The target is the bacterial small ribosomal subunit protein bS20.

Target sequence: MPLRHKSAIRQHRRSLKNRATNQRNKSMMRTYIKKIRETIESGNREAALELLPKVVKIIDKTVAKGAIHKNTGSRYKSRLSKQVQMMTSSAS

Starting minibinder sequence: MSEARKREFRKDTVREFLKAKREIEEEGMTYELADDLEEIIFDIGYLGGLPDYGNFTNEDIAPEKVEERLREHFPDFEELLKEVENE

This is the structural model for those sequences.
Amino acid sequence: MPLRHKSAIRQHRRSLKNRATNQRNKSMMRTYIKKIRETIESGNREAALELLPKVVKIIDKTVAKGAIHKNTGSRYKSRLSKQVQMMTSSAS
Amino acid sequence: MSEARKREFRKDTVREFLKAKREIEEEGMTYELADDLEEIIFDIGYLGGLPDYGNFTNEDIAPEKVEERLREHFPDFEELLKEVENE
Repeated sequence: MPLRHKSAIRQHRRSLKNRATNQRNKSMMRTYIKKIRETIESGNREAALELLPKVVKIIDKTVAKGAIHKNTGSRYKSRLSKQVQMMTSSAS
Repeated sequence: MSEARKREFRKDTVREFLKAKREIEEEGMTYELADDLEEIIFDIGYLGGLPDYGNFTNEDIAPEKVEERLREHFPDFEELLKEVENE
């Protein structure tokens, strides 16, 4: 068997076991991302600032569970932080 | 968000799509790449202003279908594609 056989089998098994759980975890994360995106679009700066750390925590938790790639999690955190920061730097 | 900032995020999304597409062509589809494509679809819906963008669990994640969504929802997709390809 090639050197990667054991790793490939382990990856396959983990993916099958986690498939439903990953979808549930991703769905929950997306719900929070939608919530903060809606809050940002509504212009409610205080609510967005309060919500941002909660959403960041959920994204980090989702990455830690292996439900999304860490690069995807970092992208979401960066984009959301910039969007909220734009609210704080905007002159009315 | 400003139009310039929105365009920046659209371009980044195109970049991530092309990266995933190339990896699929080289290594084949994986669960990790499927997850990446799902999140790309999520971002397309957001940046394209779709009211139901978080409801994509029934969406076809094949790269050709994701490309169709980019073309449909990013009015500057062809422009962005050329820019990313020239990076």

All structures and binding outcomes here are computed predictions, not measurements.

The first mutant swaps phenylalanine 42 to tyrosine in the binder's second helix, where the ring rests against target Arg30, Ile33, Lys34 and Tyr76. Predicted binding is reduced, so the starting design remains the reference, the best design so far and the one each mutant is built from. The mutant cannot be placed reliably on the target. The added hydroxyl may be hard to accommodate among these side chains.

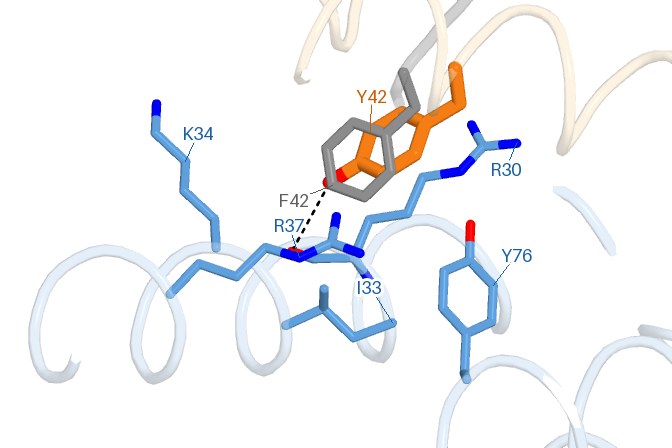
Phenylalanine 42 to tyrosine beside target Arg30, Ile33, Lys34 and Tyr76, with the old side chain gray, the new one orange and target residues blue. The close-ups each come from a single predicted structure, whose polar contacts are dashed; the text goes by what most predictions agree on, which may be fewer bonds.

Two swaps in the second helix come together: glutamate 38 to serine and aspartate 43 to leucine. Glu38 forms salt bridges with target Lys26 and Arg30, and Asp43 with Arg37 and Arg79. The mutant ranks far worse and has no dependable pose. Removing two acids from such a basic surface probably explains the drop, though their shares cannot be separated.

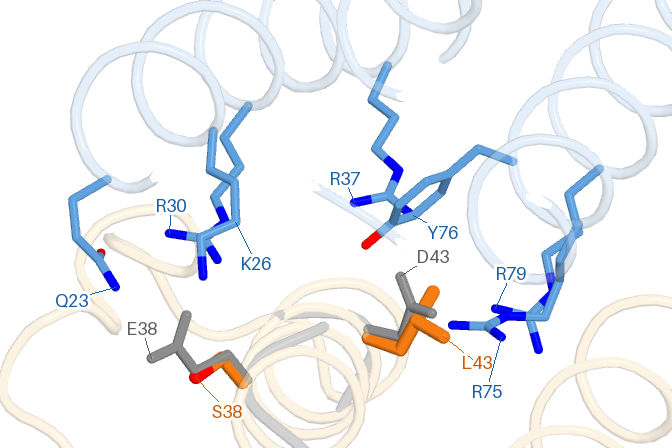
Glutamate 38 to serine and aspartate 43 to leucine, overlaid on the reference pose near target Lys26, Arg30, Arg37 and Arg79.

In the same helix, glutamate 39 to alanine is paired with tyrosine 46 to aspartate. Glu39 bridges to target Arg30 and hydrogen-bonds to Tyr76, while Tyr46 lies against target Arg37 and hydrogen-bonds to Glu41 and Gln83. The pair comes out behind in the prediction. Its placement is uncertain, and either set of contacts could account for the loss.

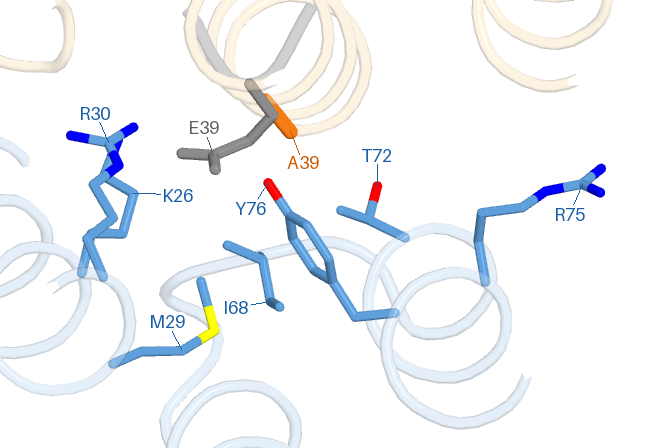
Glutamate 39 to alanine, with target Arg30, Thr72, Arg75 and Tyr76.

The next mutant combines glutamate 8 to aspartate, in the first helix, with tyrosine 53 to aspartate, in a loop. Glu8 only grazes target Lys82, whereas Tyr53 leans on target Lys34. It scores far below the reference, with no trustworthy pose. Losing the loop's ring is a plausible cause, but the helix swap may also contribute.

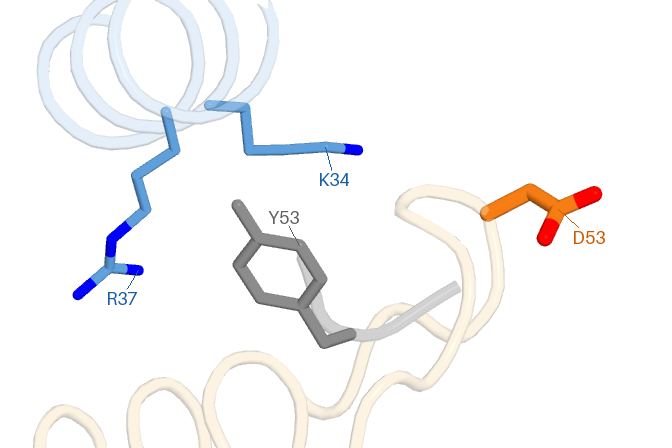
Tyrosine 53 to aspartate, superimposed on the reference pose beside target Lys34 and Arg37.

Phenylalanine 9 to aspartate and tyrosine 46 to glutamine change one ring in each of the first two helices. Phe9 sits against target Arg79 and Gln83, and Tyr46 meets target Arg37, Glu41 and Gln83. This is expected to be a weaker binder. No clear pose emerges, and the smaller polar side chains presumably cannot supply the packing of the rings.

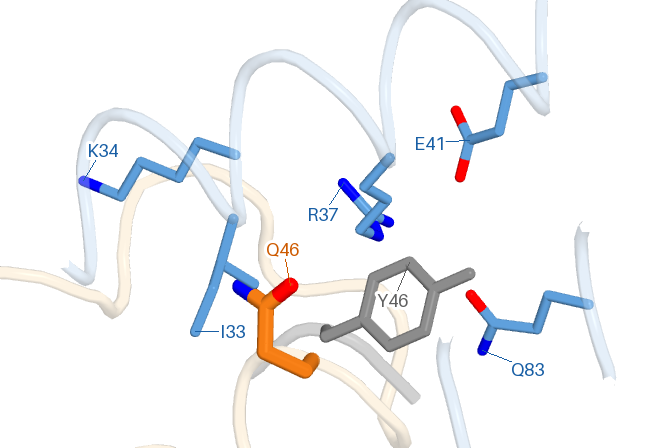
Tyrosine 46 to glutamine near target Arg37, Glu41 and Gln83.

Glycine 54 to aspartate and asparagine 58 to glutamate both fall in the binder's loop. Gly54 just brushes target Lys34, and Asn58 has no lasting partner. Predicted binding is improved, and this mutant becomes the reference. Asp54 lies against target Lys34 and forms a salt bridge with it, and Glu58 pairs with target Arg19, although binder Phe42 loses touch with Lys34. Extra negative charge likely suits the basic target, but neither swap is tested alone.

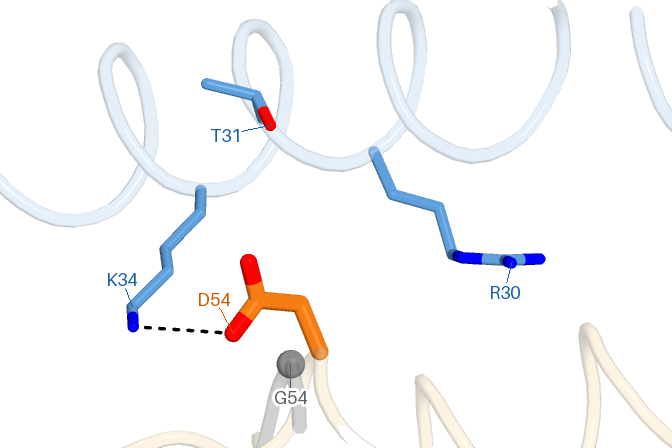
Glycine 54 to aspartate, with target Arg30, Thr31 and Lys34.

Tyrosine 31 to proline and tyrosine 46 to aspartate sit at opposite ends of the second helix. Tyr31 touches target Ser15, and Tyr46 contacts target Arg37 and Glu41. The mutant ranks worse than the new reference. In a shifted pose, Pro31 meets target His12 and Asp46 bridges to target Arg37. Binder Phe42 parts from target Tyr76, and binder Asp54 from target Lys34, losses that may outweigh the new contacts.

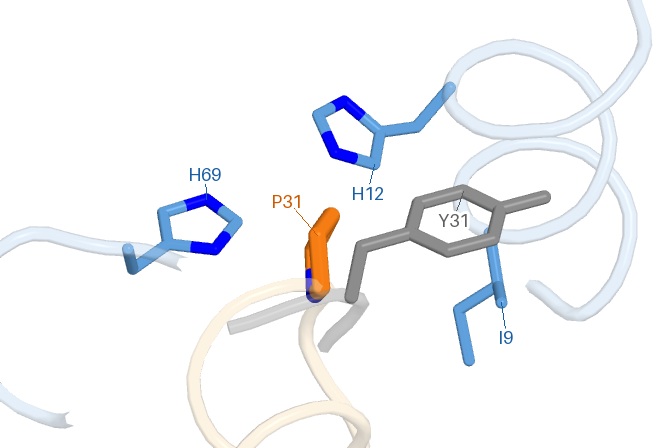
Tyrosine 31 to proline near target Ile9, His12 and His69, with the old binder overlaid on the new pose.

Methionine 1 to asparagine comes with tyrosine 31 to serine. Met1, at the binder's tip, hardly reaches target Gln83, and Tyr31 rests on target Ser15. The mutant comes out ahead in the prediction, and both swaps are kept. Asn1 only skims target Ser90 and Ser31 has no stable partner, so their own contacts do not explain the gain. It may come from a shift in pose, which lets binder Thr13 and the Phe9 backbone hydrogen-bond to target Arg79 and brings binder Arg5 against target Gln83.

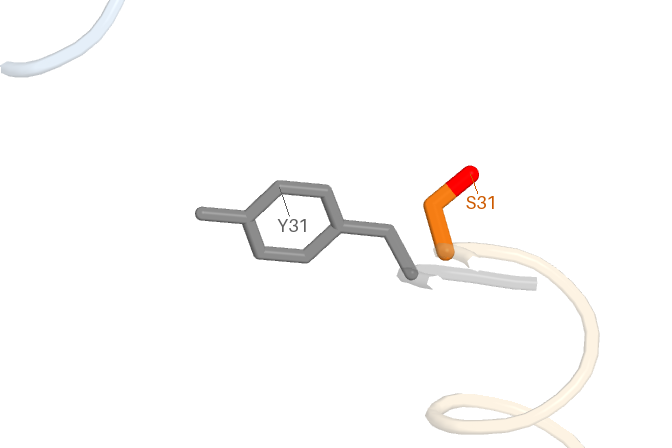
Tyrosine 31 to serine, with the old binder overlaid on the new pose and no target residue near enough to draw.

In the second helix, phenylalanine 42 to leucine is combined with aspartate 43 to glycine. Phe42 now contacts target Arg30, Ile33, Lys34, Arg37 and Tyr76, and Asp43 pairs with target Arg37 and Arg79. The result scores below the reference. The pose moves, Leu42 retains only Arg30 and Tyr76, and Gly43 makes no salt bridges. Thinner packing, lost charge and glycine's flexibility within a helix could all contribute.

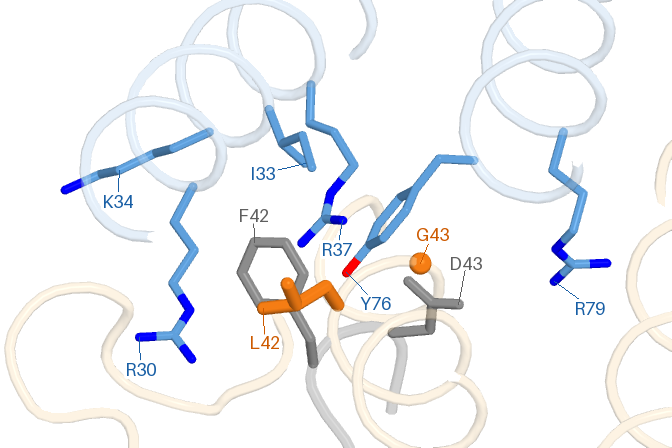
Phenylalanine 42 to leucine and aspartate 43 to glycine, facing target Arg30, Ile33, Arg37, Tyr76 and Arg79.

Another mutant carries glutamate 32 to threonine and aspartate 43 to tryptophan. Glu32, early in the second helix, touches target His69 and hydrogen-bonds to Asn71, while Asp43 bridges target Arg37 and Arg79. Predicted binding is reduced. Thr32 scarcely reaches His69, and Trp43 lies against target Tyr76, Arg79 and Leu80. The added packing apparently does not repay the lost polar contacts.

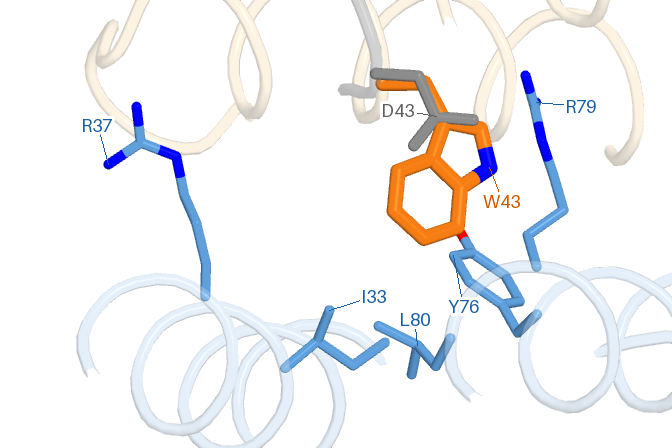
Aspartate 43 to tryptophan among target Arg37, Tyr76, Arg79 and Leu80.

A single swap, asparagine 1 to methionine, restores the original first residue where Asn1 lightly touches target Ser90. It ranks far worse. Met1 finds no steady partner and the pose shifts, pulling binder Arg5 off target Gln83 and Met86 and breaking the salt bridge from binder Lys6 to target Glu41. This suggests that Asn1 matters to the earlier gain, perhaps by influencing how the first helix sits.

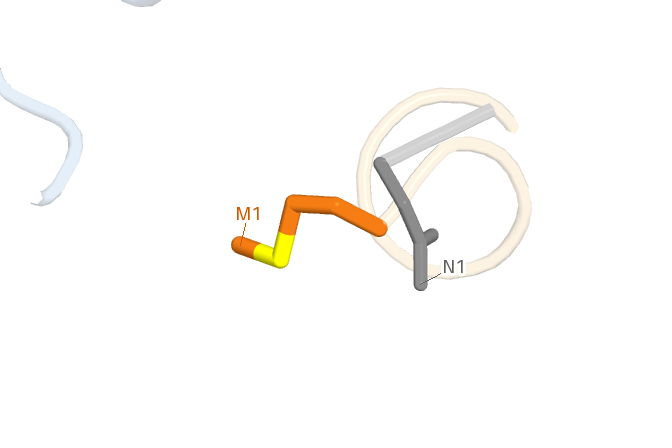
Asparagine 1 to methionine, with the old binder superimposed on the new pose and no target residue within drawing range.

Glutamate 39 to alanine is now made alone. In the current pose, Glu39 lies against target Thr72, Arg75 and Tyr76 and bridges to Arg75 and Arg79. The mutant is expected to be a stronger binder and takes over as the reference. Ala39 keeps only the contact with Tyr76, so the contacts offer no direct explanation. Alanine favors helices and may spare the cost of burying a charge. The result also casts suspicion on Asp46 in the earlier pairing with Ala39, although that background differs.

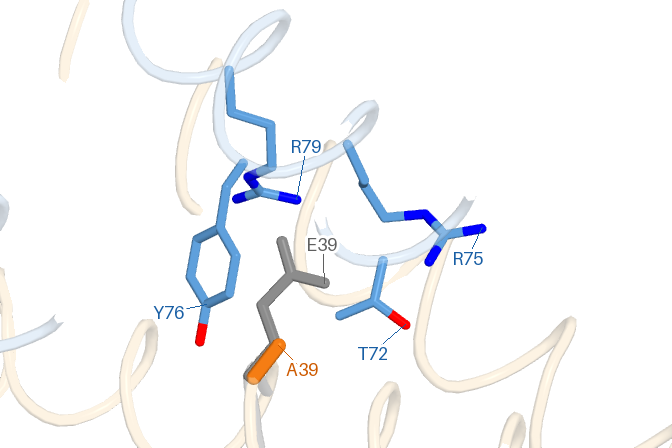
Glutamate 39 to alanine beside target Thr72, Arg75, Tyr76 and Arg79.

Asparagine 1 to methionine returns, this time with arginine 5 to leucine in the first helix. Asn1 grazes target Ser90, and Arg5 rests on target Met86. This mutant scores above the reference and replaces it. Met1 settles against target Gln83, Leu5 against Met86, and binder Glu16 gains a salt bridge to target Arg79. Leucine plausibly suits a methionine neighbor and removes a positive charge near a basic target. The effect of Met1 seems to depend on context, since positions 5 and 39 both differ from its solo test.

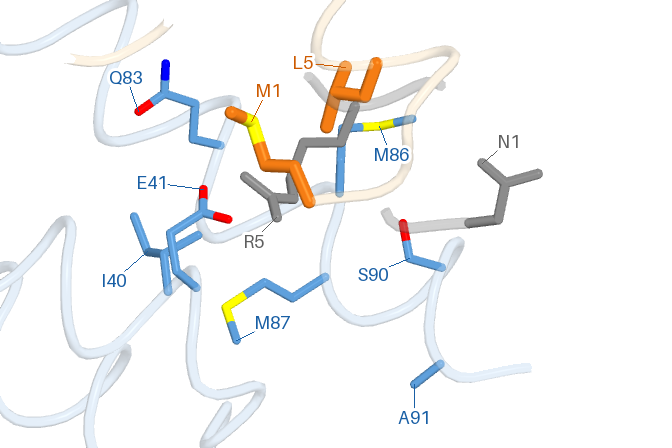
Arginine 5 to leucine and asparagine 1 to methionine, with target Gln83, Met86 and Ser90.

Lysine 6 to arginine, in the first helix, accompanies glutamate 32 to arginine. Lys6 pairs with target Glu41, and Glu32 contacts target His69 and Asn71. Predicted binding is essentially unchanged, and the reference stays. Arg6 preserves the salt bridge, while Arg32 still touches His69 but lacks the hydrogen bond to Asn71, which suggests that this bond is dispensable.

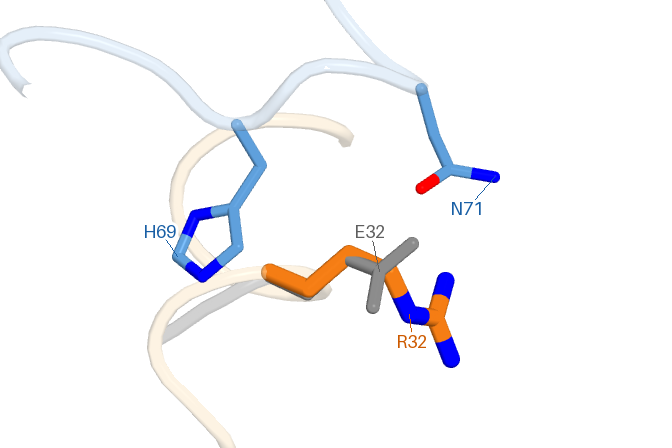
Glutamate 32 to arginine next to target His69 and Asn71.

Tyrosine 46 to aspartate is next made by itself. Tyr46 lies across target Arg37 and Glu41 and hydrogen-bonds to the latter. The mutant comes out far behind in the prediction. Asp46 forms a salt bridge with Arg37 but leaves Glu41, and binder Glu16, Phe42 and Tyr53 lose contacts with target Arg79, Arg37 and Lys34, respectively. The ring appears to support the surrounding interface in a way that a short acid cannot.

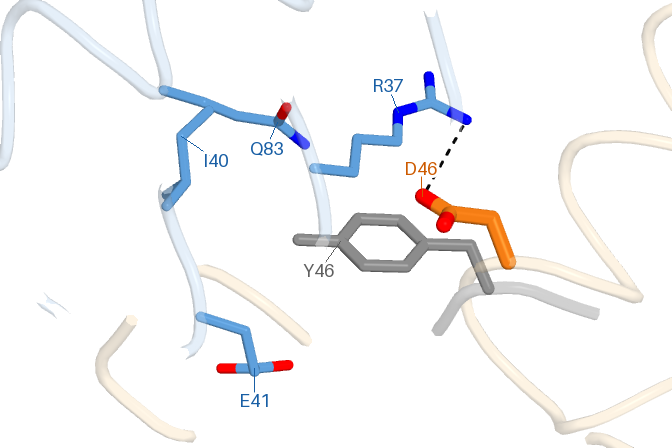
Tyrosine 46 to aspartate, with target Arg37, Ile40, Glu41 and Gln83.

Glutamate 38 to isoleucine and phenylalanine 42 to lysine lie one helical turn apart. Binder Glu38 pairs with target Lys26 and Arg30, and Phe42 nestles among target Arg30, Ile33, Lys34, Arg37 and Tyr76. Predicted binding is sharply reduced, and the pose is too uncertain to read. The swaps remove an acid and put a positive charge where a ring sat among basic residues, so repulsion and lost packing are both likely.

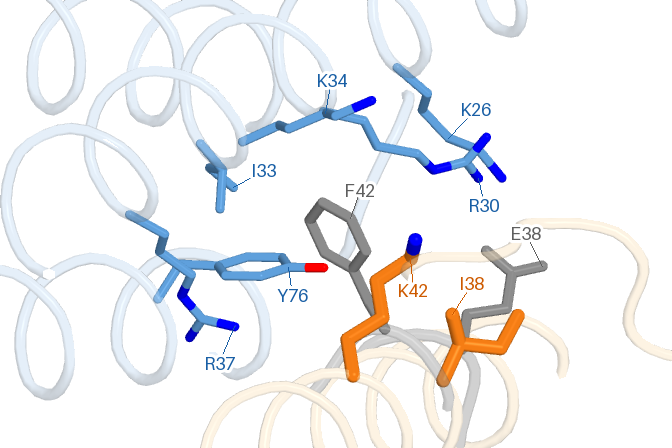
Glutamate 38 to isoleucine and phenylalanine 42 to lysine near target Lys26, Arg30, Ile33, Lys34 and Tyr76.

Aspartate 12 to leucine, in the first helix, is joined by tyrosine 46 to arginine. Asp12 bridges to target Arg79, and Tyr46 spans target Arg37 and Glu41. A much weaker binder is expected. The pose shifts, and Leu12 makes only glancing contact with Arg79. Arg46 pairs with the target's Glu38 but sits close to the like charge of its Lys34, while binder Lys6 loses target Glu41. Poorer charge matching probably contributes.

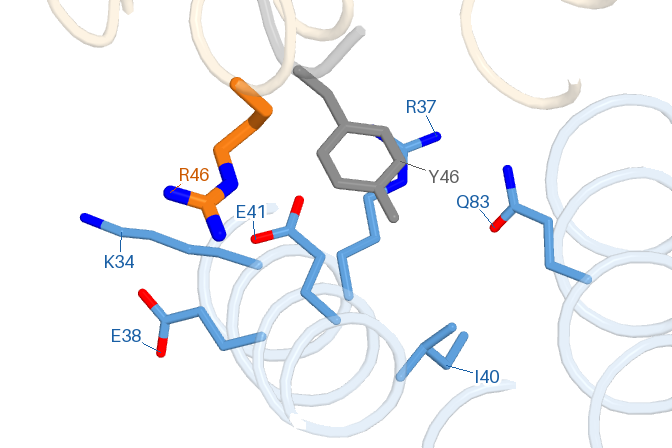
Tyrosine 46 to arginine among target Lys34, Arg37, Glu38 and Glu41.

Tyrosine 46 to glutamate is combined with tyrosine 53 to aspartate. Tyr46 contacts target Arg37 and Glu41, and Tyr53 covers target Lys34 and Arg37. The mutant scores far below the reference. Glu46 bridges to target Arg37 and Arg79 and hydrogen-bonds to Gln83, but Asp53 holds no lasting contact. Binder Thr13 and Glu16 lose their bonds to Arg79, and Glu16 also loses its bridge to target Arg75. The new acid at 46 may compete for an arginine that is already engaged, while the packing of both rings is given up.

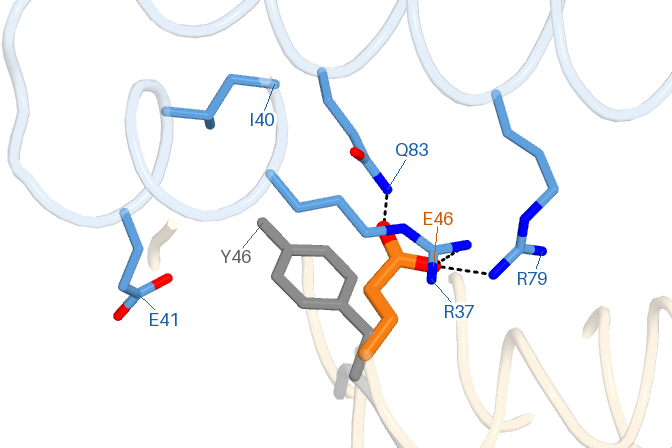
Tyrosine 46 to glutamate, with target Arg37, Glu41, Arg79 and Gln83.

Serine 31 to lysine is paired with tyrosine 53 to proline. In this reference, Ser31 hydrogen-bonds to target His69, and Tyr53 lies against target Lys34 and Arg37. The mutant ranks worse. Lys31 only brushes His69, Pro53 has no steady partner, and binder Phe56 comes off target Arg30. Proline may reshape the loop, though the missing hydrogen bond could matter too.

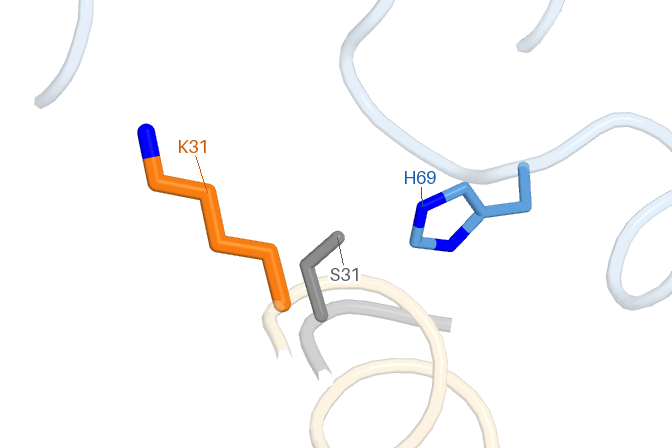
Serine 31 to lysine beside target His69.

The best design overall is the reference that gains Leu5 and regains Met1, and it ranks far better than the start in the prediction. It carries arginine 5 to leucine, tyrosine 31 to serine, glutamate 39 to alanine, glycine 54 to aspartate and asparagine 58 to glutamate, and its interface is modelled with confidence.

Final sequence: MSEALKREFRKDTVREFLKAKREIEEEGMTSELADDLEAIIFDIGYLGGLPDYDNFTEEDIAPEKVEERLREHFPDFEELLKEVENE

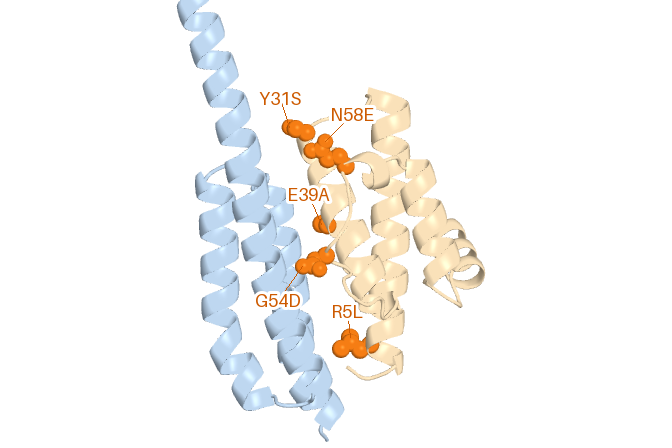
The whole final complex, with the target pale blue, the binder pale orange and side chains that differ from the start as orange spheres.

Against this target, the predictions favor aromatic rings laid along its arginine and lysine side chains, with acids around them to meet the charges. The clearest cases are binder Phe42, among target Arg30, Ile33, Lys34, Arg37 and Tyr76, and binder Tyr46, across target Arg37 and Glu41. Paired swaps also support keeping binder Phe9 and Tyr53. The modelled salt bridges run from binder Asp12, Glu16 and Asp43 to the target's cluster of Arg37, Arg75 and Arg79, from binder Glu38 to target Lys26 and Arg30, and from binder Asp54 to target Lys34. Binder position 6 takes either lysine or arginine opposite target Glu41.

Elsewhere on the binder, the predictions favor a small alanine at 39 against target Tyr76 and, on the evidence of combined swaps, leucine at 5 against target Met86 and serine at 31 near target His69. Position 1 depends on its background, and position 32 appears to tolerate arginine. The predictions disfavor even an added hydroxyl at 42, as well as mutants that remove the acids at 12, 38 or 43 or put positive charge at 42 or 46. Although the target is basic, every mutant that trades an interface ring for an acid ranks worse, even when that acid finds a salt bridge.